Student: The target is a Cyanovirin-N domain-containing protein from Aspergillus, possibly just one domain of it: MIPFKQIQLLTALVAIAPSVLADCTLSLGYTRTQNPIGGGDNTYTCTASLDYGDGRMDTLDTECNHVTRDSCYNSQLQWRICVTTNSDLSDGYVDYSAEHRDFNEDGCTKDKWATISGDGATTKCTFPC

The starting binder is a nanobody, numbered sequentially along its chain: EVQLVESGGGLVRAGGSLRLSCAASLRGSSSRYARMGWFRQDPGKEREFVAAINRFGNSTSYPDSVKGRFTISKDNARNAVYLQMNNLKPEDTAVYYCAVMRRFSSDPEDVDYWGQGTQVTVSS

In silico complex, binder last:
């Protein structure tokens, strides 16, 4: 019976042996585009993505109701990645297995920007995976 | 360094309402990560997840069995969480426990701290 943990050494072009733990980077982001002329409606675009540190990248979720709220994400990793966050991604934390990363401590970086046409934020947290 | 004190339990007729309160003393590093919630337990069974709210108050979760009838909320100034229980049914009869956990989970094994419990009894 094939175990559900089939972490075989990939092979292909990026067949770098699985050796030491890689660092994964989880990126959470939103962009709000503001219509300055008519009703004032905002358009939000959100992304949760994972860089595995070995050339692979995944988009885990694009629903803003997930990305800017508490959510757990499935990925190619063995365990789910769970995030607690406030609505603008400025405070919160990531849990993966025994790893814990606070948005406001070492291991996470935040970027925030604003223009007359919109604003956005990105929070990135790195953990061994 | 966490103490949880539940109150507000009691006897109520089916269809009635109760509001449970949990006062928390969260000190040190536990206060930054405290996801709080409620579990309930029938004698001889495992504790069952009822509701949770994150430390910011912007995310709540409920199992289908109580969704739409129960509402969790929090008062950060008082370090307290509340469970408003409406349209109570006899099957809601249980001991209700306040809980603190750092992980996003509904598994009672992931709870870091438990209260002592408050009895809720719903009569037909």
């Amino acid at each position: 019976m094939i175990p559900f943990k089939q972490i075989q050494l990939l092979t292909a072009l990026v067949a770098i042996a699985p050796s030491v733990l890689a660092d994964c980077t989880l990126s959470l982001g939103y962009t709000r585009t503001q219509n300055p002329i008519g009703g004032g409606d905002n358009t939000y675009t959100c992304t949760a993505s994972l860089d595995y540190g070995d050339g692979r990248m995944d988009t885990l979720d694009t629903e803003c109701n997930h990305v800017t709220r508490d959510s757990c994400y499935n990925s190619q990793l063995q365990w789910r990645i769970c995030v607690t966050t406030n609505s603008d991604l400025s405070d919160g934390y990531v849990d993966y297995s025994a790893e814990h990363r606070d948005f406001n401590e070492d291991g996470c970086t935040k970027d925030k920007w604003a223009t007359i046409s919109g604003d956005g934020a990105t929070t990135k947290c790195t953990f061994p995976c | 360094e966490v103490q949880l004190v539940e109150s507000g339990g009691g006897l109520v007729r089916a269809g009635g309402s109760l509001r449970l309160s949990c006062a928390a003393s969260l000190r040190g590093s536990s206060s930054r990560y405290a996801r709080m919630g409620w579990f309930r337990q029938d004698p001889g069974k495992e504790r069952e997840f009822v509701a949770a709210i994150n430390r910011f108050g912007n995310s709540t979760s409920y199992p289908d069995s109580v969704k739409g009838r129960f509402t969790i909320s929090k008062d950060n100034a008082r370090n307290a969480v509340y469970l408003q229980m409406n349209n109570l049914k006899p099957e809601d009869t249980a001991v209700y426990y306040c809980a603190v956990m750092r992980r996003f989970s509904s598994d009672p094994e992931d709870v870091d701290y438990w209260g002592q419990g408050t009895q809720v009894t719903v009569s037909s």

Where is the site?

Tutor: It spans the target's strand residues S71, C72, C82 to T85, G92, Y93, D95 and H100, with helical T68 and loop residues including R69, D70, N86, S87, D91 and S97. All structures and binding outcomes here are computed estimates, not measurements. Each candidate is compared with the parent, the best design so far.

Student: How does F56E/F104D affect the bound state?

Tutor: It is predicted to be destabilised. In the parent, CDR2's F56 rests against target T84 to N86, D91 and G92, and CDR3's F104 against D70, S71, C72 and C82. The candidate has no reliable placement. Carboxylates probably make poor substitutes for rings so near the target's aspartates.

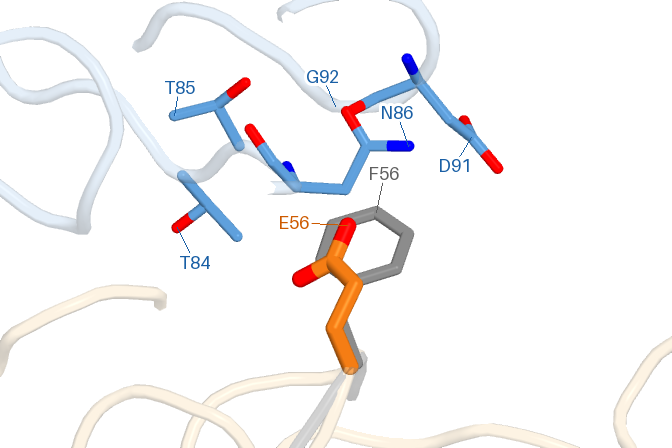
F56E on the parent's pose by target T84 to N86, D91 and G92, with old side chains gray, new ones orange and target residues blue. In every panel, a dashed line is a polar contact in that particular model; some don't hold up in repeat predictions, and the text doesn't count them.

Student: Does S59N improve complementarity?

Tutor: No, predicted binding worsens. CDR2's S59 lies against target D70 and hydrogen-bonds to its backbone. With asparagine the docking is uncertain, perhaps because the longer side chain lacks room.

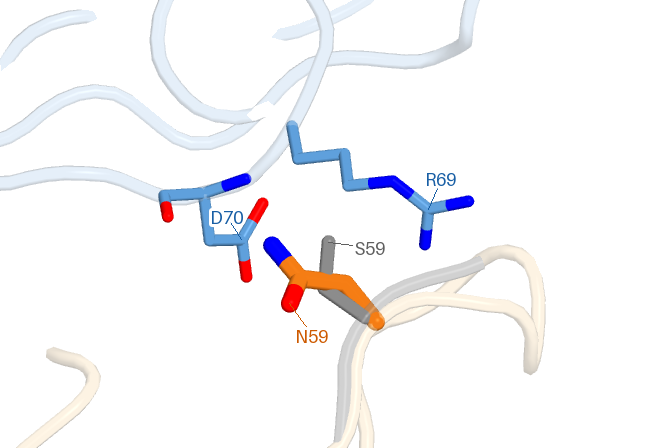
S59N on the parent's pose, near target R69 and D70.

Student: Tell me if Y33S/R103L compromises binding.

Tutor: Yes, in the model it does. CDR1's Y33 touches target Y93, H100 and D102, hydrogen-bonding to Y93 and D102. CDR3's R103 forms a salt bridge with target D95 and a hydrogen bond to S97's backbone. Ring and charge go together, and no dependable pose remains to apportion blame.

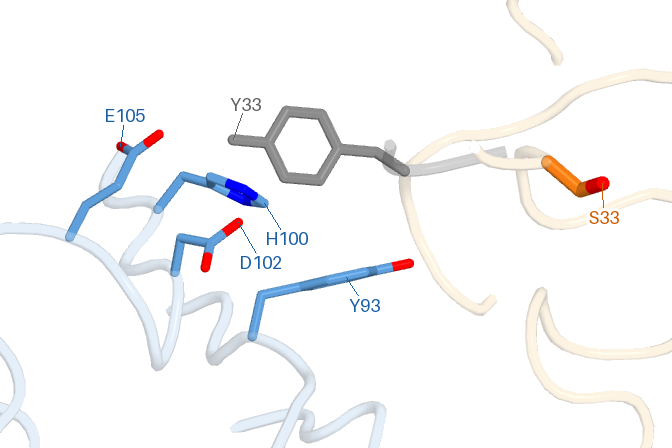
Y33S on the parent's pose, near target Y93, H100 and D102.

Student: What is the impact of N58S?

Tutor: The modelled complex is less stable. CDR2's N58 hydrogen-bonds with target R69 and the backbone of T85. The candidate's placement is unclear, but serine may be too short to span that gap.

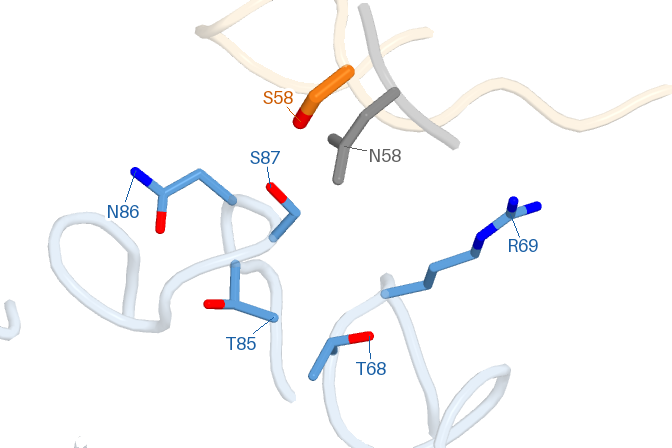
N58S near target T68, R69 and T85 to S87.

Student: Does R55K/F56W give a better fit?

Tutor: Yes, predicted binding improves, making this the parent. K55 retains arginine's salt bridge to target D91. W56 covers the same patch as phenylalanine and adds a hydrogen bond to D91, plausibly through its indole NH. Binder N58 also trades its bond to R69 for one to S87. Neither change can claim the gain alone.

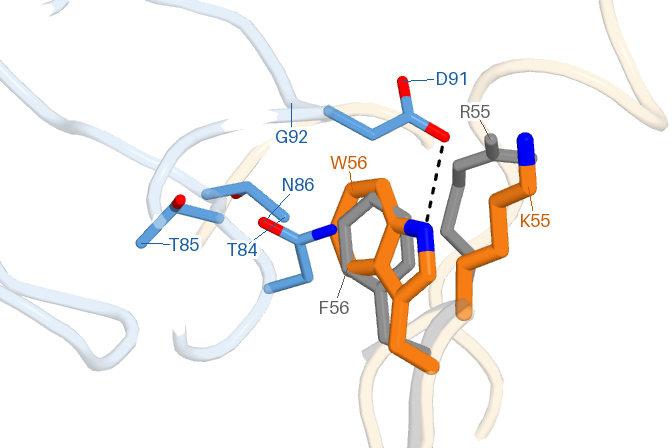
R55K/F56W beside target T84 to N86, D91 and G92.

Student: Is binding compromised by W56F/N58S?

Tutor: Yes, the prediction is far worse, with no trustworthy pose. Phenylalanine cannot donate W56's hydrogen bond to target D91, and serine replaces an asparagine bonded to target T68, T85 and S87.

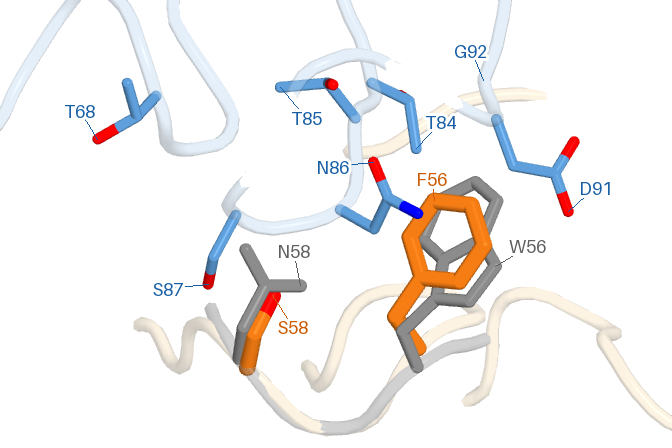
W56F/N58S on the parent's pose, near target T68, T84 to S87 and D91.

Student: How would you characterise the bound state with R35L/R102W?

Tutor: It is predicted to be greatly destabilised, and its geometry is unresolved. CDR1's R35 only grazes target D70, while CDR3's R102 makes a backbone hydrogen bond to target Y93. Those contacts explain little, though losing positive charge against an acidic surface may matter.

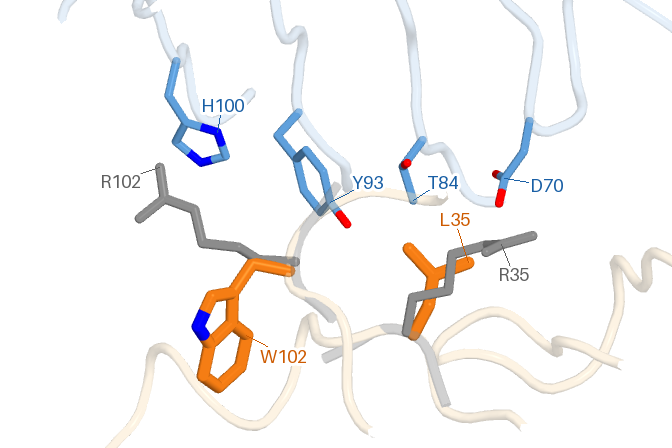
R35L/R102W on the parent's pose, near target D70, T84, Y93 and H100.

Student: Does Y33G/S59T improve the interface?

Tutor: No, expected binding falls sharply, with no settled pose. Glycine removes the side chain touching target Y93 and D102. Threonine keeps S59's hydroxyl but adds a methyl that might crowd target D70.

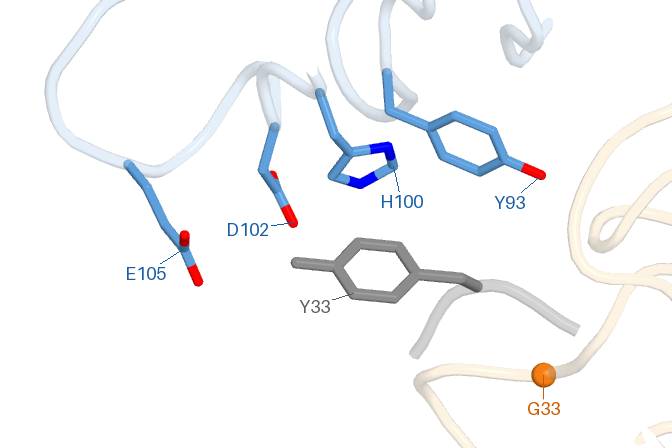
Y33G on the parent's pose, near target Y93, H100 and D102.

Student: Tell me whether M101F/S106T weakens binding.

Tutor: It doesn't; predicted binding strengthens, and both changes carry forward. Neither CDR3 position touches the target consistently, before or after, so contacts don't explain this. An effect on loop shape is one possibility.

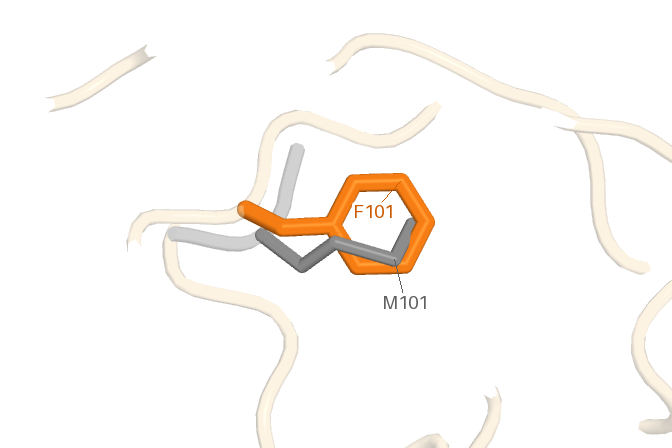
M101F, with no target residue close enough to draw.

Student: What does F104I do to the bound state?

Tutor: It stabilises the modelled complex and joins the parent. The binder's phenylalanine here touches target D70 and C72; isoleucine touches S71 too. A compact, branched hydrophobe seems to settle against this strand better than a flat ring.

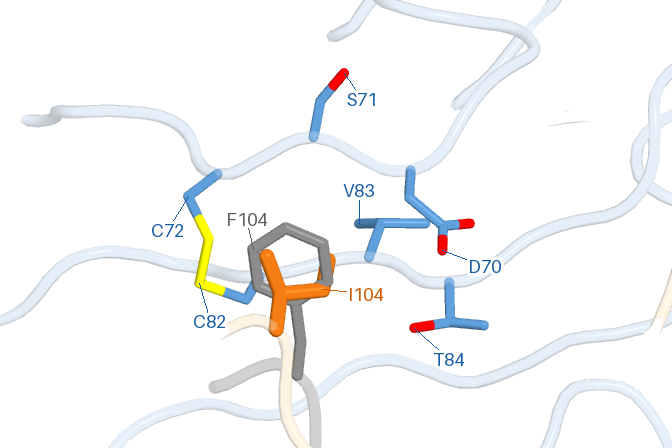
F104I beside target D70, S71, C72 and C82.

Student: Does N54H/R103K improve complementarity?

Tutor: No, predicted binding is much worse, and no convincing placement emerges. CDR2's N54 hydrogen-bonds to target D70 and the backbone of T85, a bridge histidine may not reproduce. Binder R103 now only brushes D95 and S97, which makes position 54 the likelier cause, without isolating it.

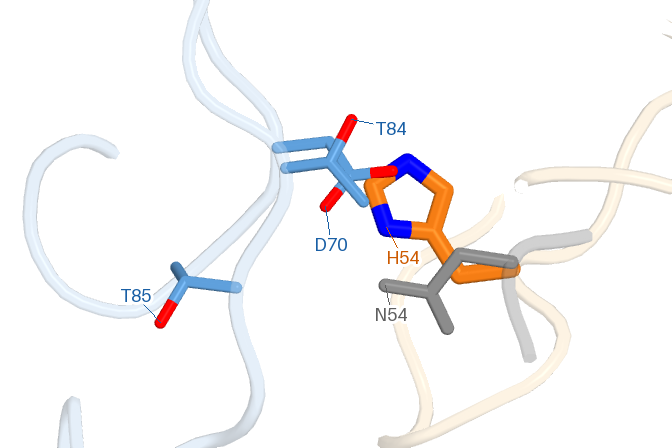
N54H on the parent's pose, near target D70, T84 and T85.

Student: Does N58S/I104F compromise binding?

Tutor: Yes, severely, by prediction. S58 keeps the hydrogen bond to target T85's backbone but loses asparagine's bonds to T68 and S87 and its contact with N86. F104 touches the same residues as isoleucine. Serine's short reach fits the loss, although phenylalanine is also the less favored residue at 104.

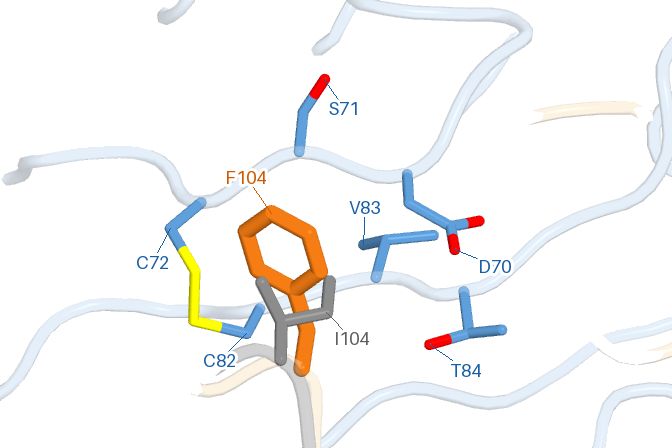
I104F near target D70 to C72 and C82 to T84.

Student: How does the bound state respond to S59D/I104F?

Tutor: It is much less stable in the model. D59 touches target R69 and D70, but loses serine's hydrogen bond and puts negative charge beside D70, which likely repels it. Binder F104 also loses isoleucine's contact with S71.

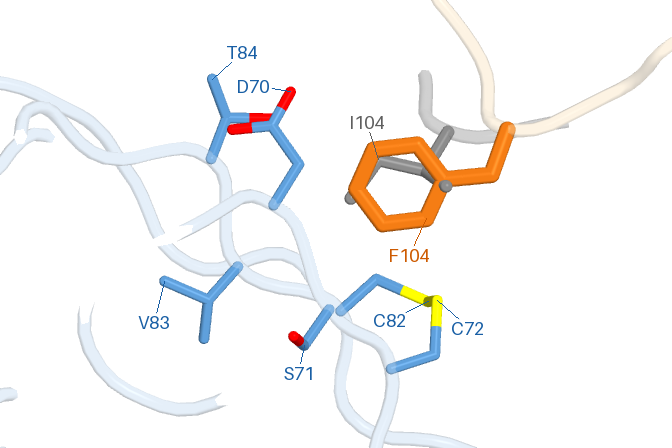
I104F beside target D70, S71 and C72.

Student: Is the fit better with Y33S/R103F?

Tutor: No, computed binding worsens. The parent's Y33 hydrogen-bonds to target D91 and D102 and lies against G92 and Y93; serine makes no lasting contact. F103 merely skims target D95, without arginine's complementary charge. Either change could contribute.

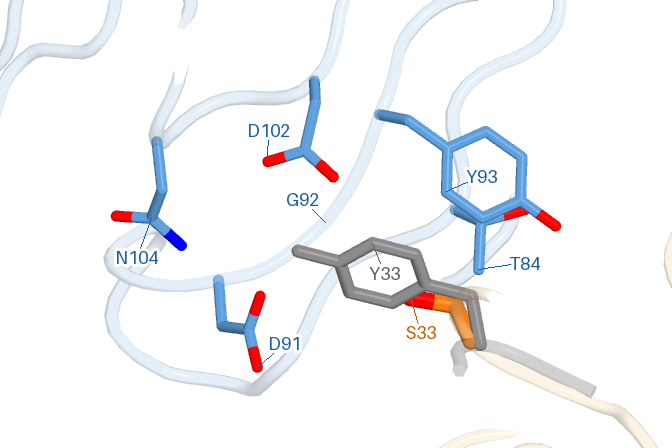
Y33S near target D91, G92, Y93 and D102.

Student: Tell me if Y33F/D107E compromises binding.

Tutor: It doesn't; predicted binding strengthens, and this becomes the parent. Yet F33 gives up tyrosine's hydrogen bonds and steady packing, while CDR3's position 107 has no stable target contact as either residue. The contacts don't account for the gain, but they suggest tyrosine's bonds are dispensable here.

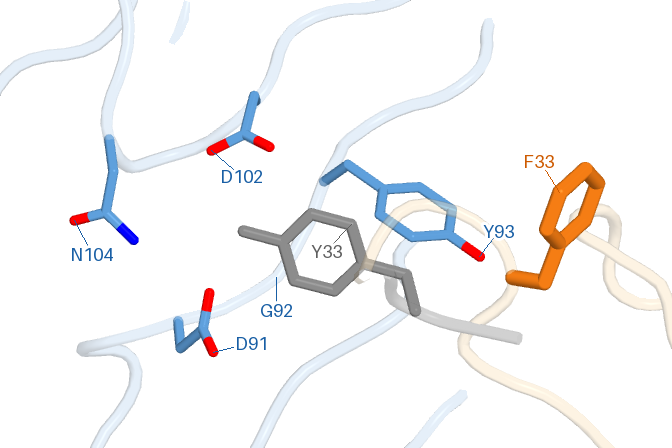
Y33F near target D91, G92, Y93 and D102.

Student: What is the impact of N58Y/R103P on the bound state?

Tutor: It is predicted to be strongly destabilised, with no reliable pose. Binder N58 bonds with target T68, R69 and T85 and touches N86, a space tyrosine may overfill. Proline replaces an arginine bonded to S97's backbone and could distort CDR3.

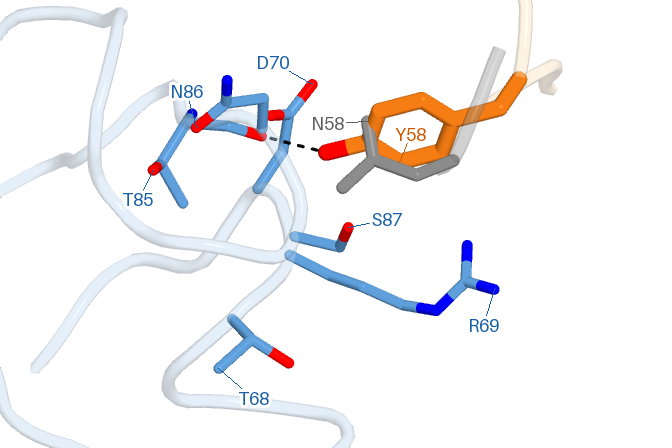
N58Y on the parent's pose, near target T68, R69, T85 and N86.

Student: Which design comes out best overall?

Tutor: The one carrying Y33F/R55K/F56W/M101F/F104I/S106T/D107E, with a confidently modelled interface and far better predicted binding than the start: EVQLVESGGGLVRAGGSLRLSCAASLRGSSSRFARMGWFRQDPGKEREFVAAINKWGNSTSYPDSVKGRFTISKDNARNAVYLQMNNLKPEDTAVYYCAVFRRISTEPEDVDYWGQGTQVTVSS

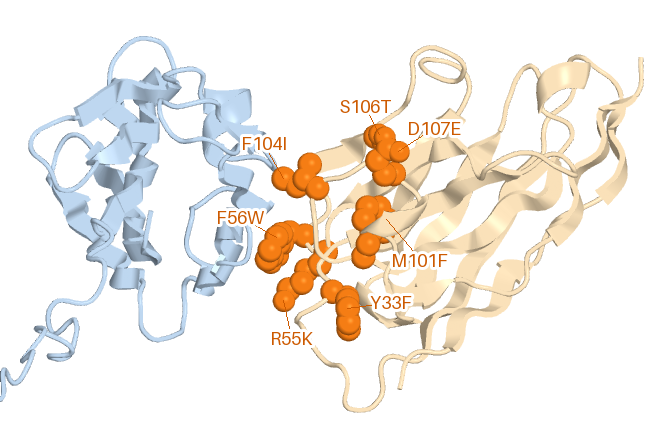
The final complex, target pale blue and binder pale orange, with side chains that differ from the start as orange spheres.

Student: What does this target want from a binder?

Tutor: The predictions favor positive side chains facing its aspartates: in the final design, binder R35 pairs with D70, K55 with D91, and R102 with D95. They favor small hydrogen-bonding residues in CDR2, with N54 bridging target D70 and T85, N58 reaching the backbone at T68 and T85, and S59 against D70. Packing comes from a large aromatic, W56, over target T84 to N86, D91 and G92, and a branched hydrophobe, I104, against D70 to C72. Binder A34 and R102 rest on target Y93, and R103 bonds to S97's backbone.

The predictions argue against acidic residues at binder 56, 59 or 104, resizing N58 or S59, and shrinking position 33 to serine or glycine. Replacing N54 or the arginines at 35, 102 and 103 also looks unfavorable. Much of this rests on paired changes; the clearest individual evidence favors asparagine over serine at 58, serine over asparagine at 59, and isoleucine over phenylalanine at 104.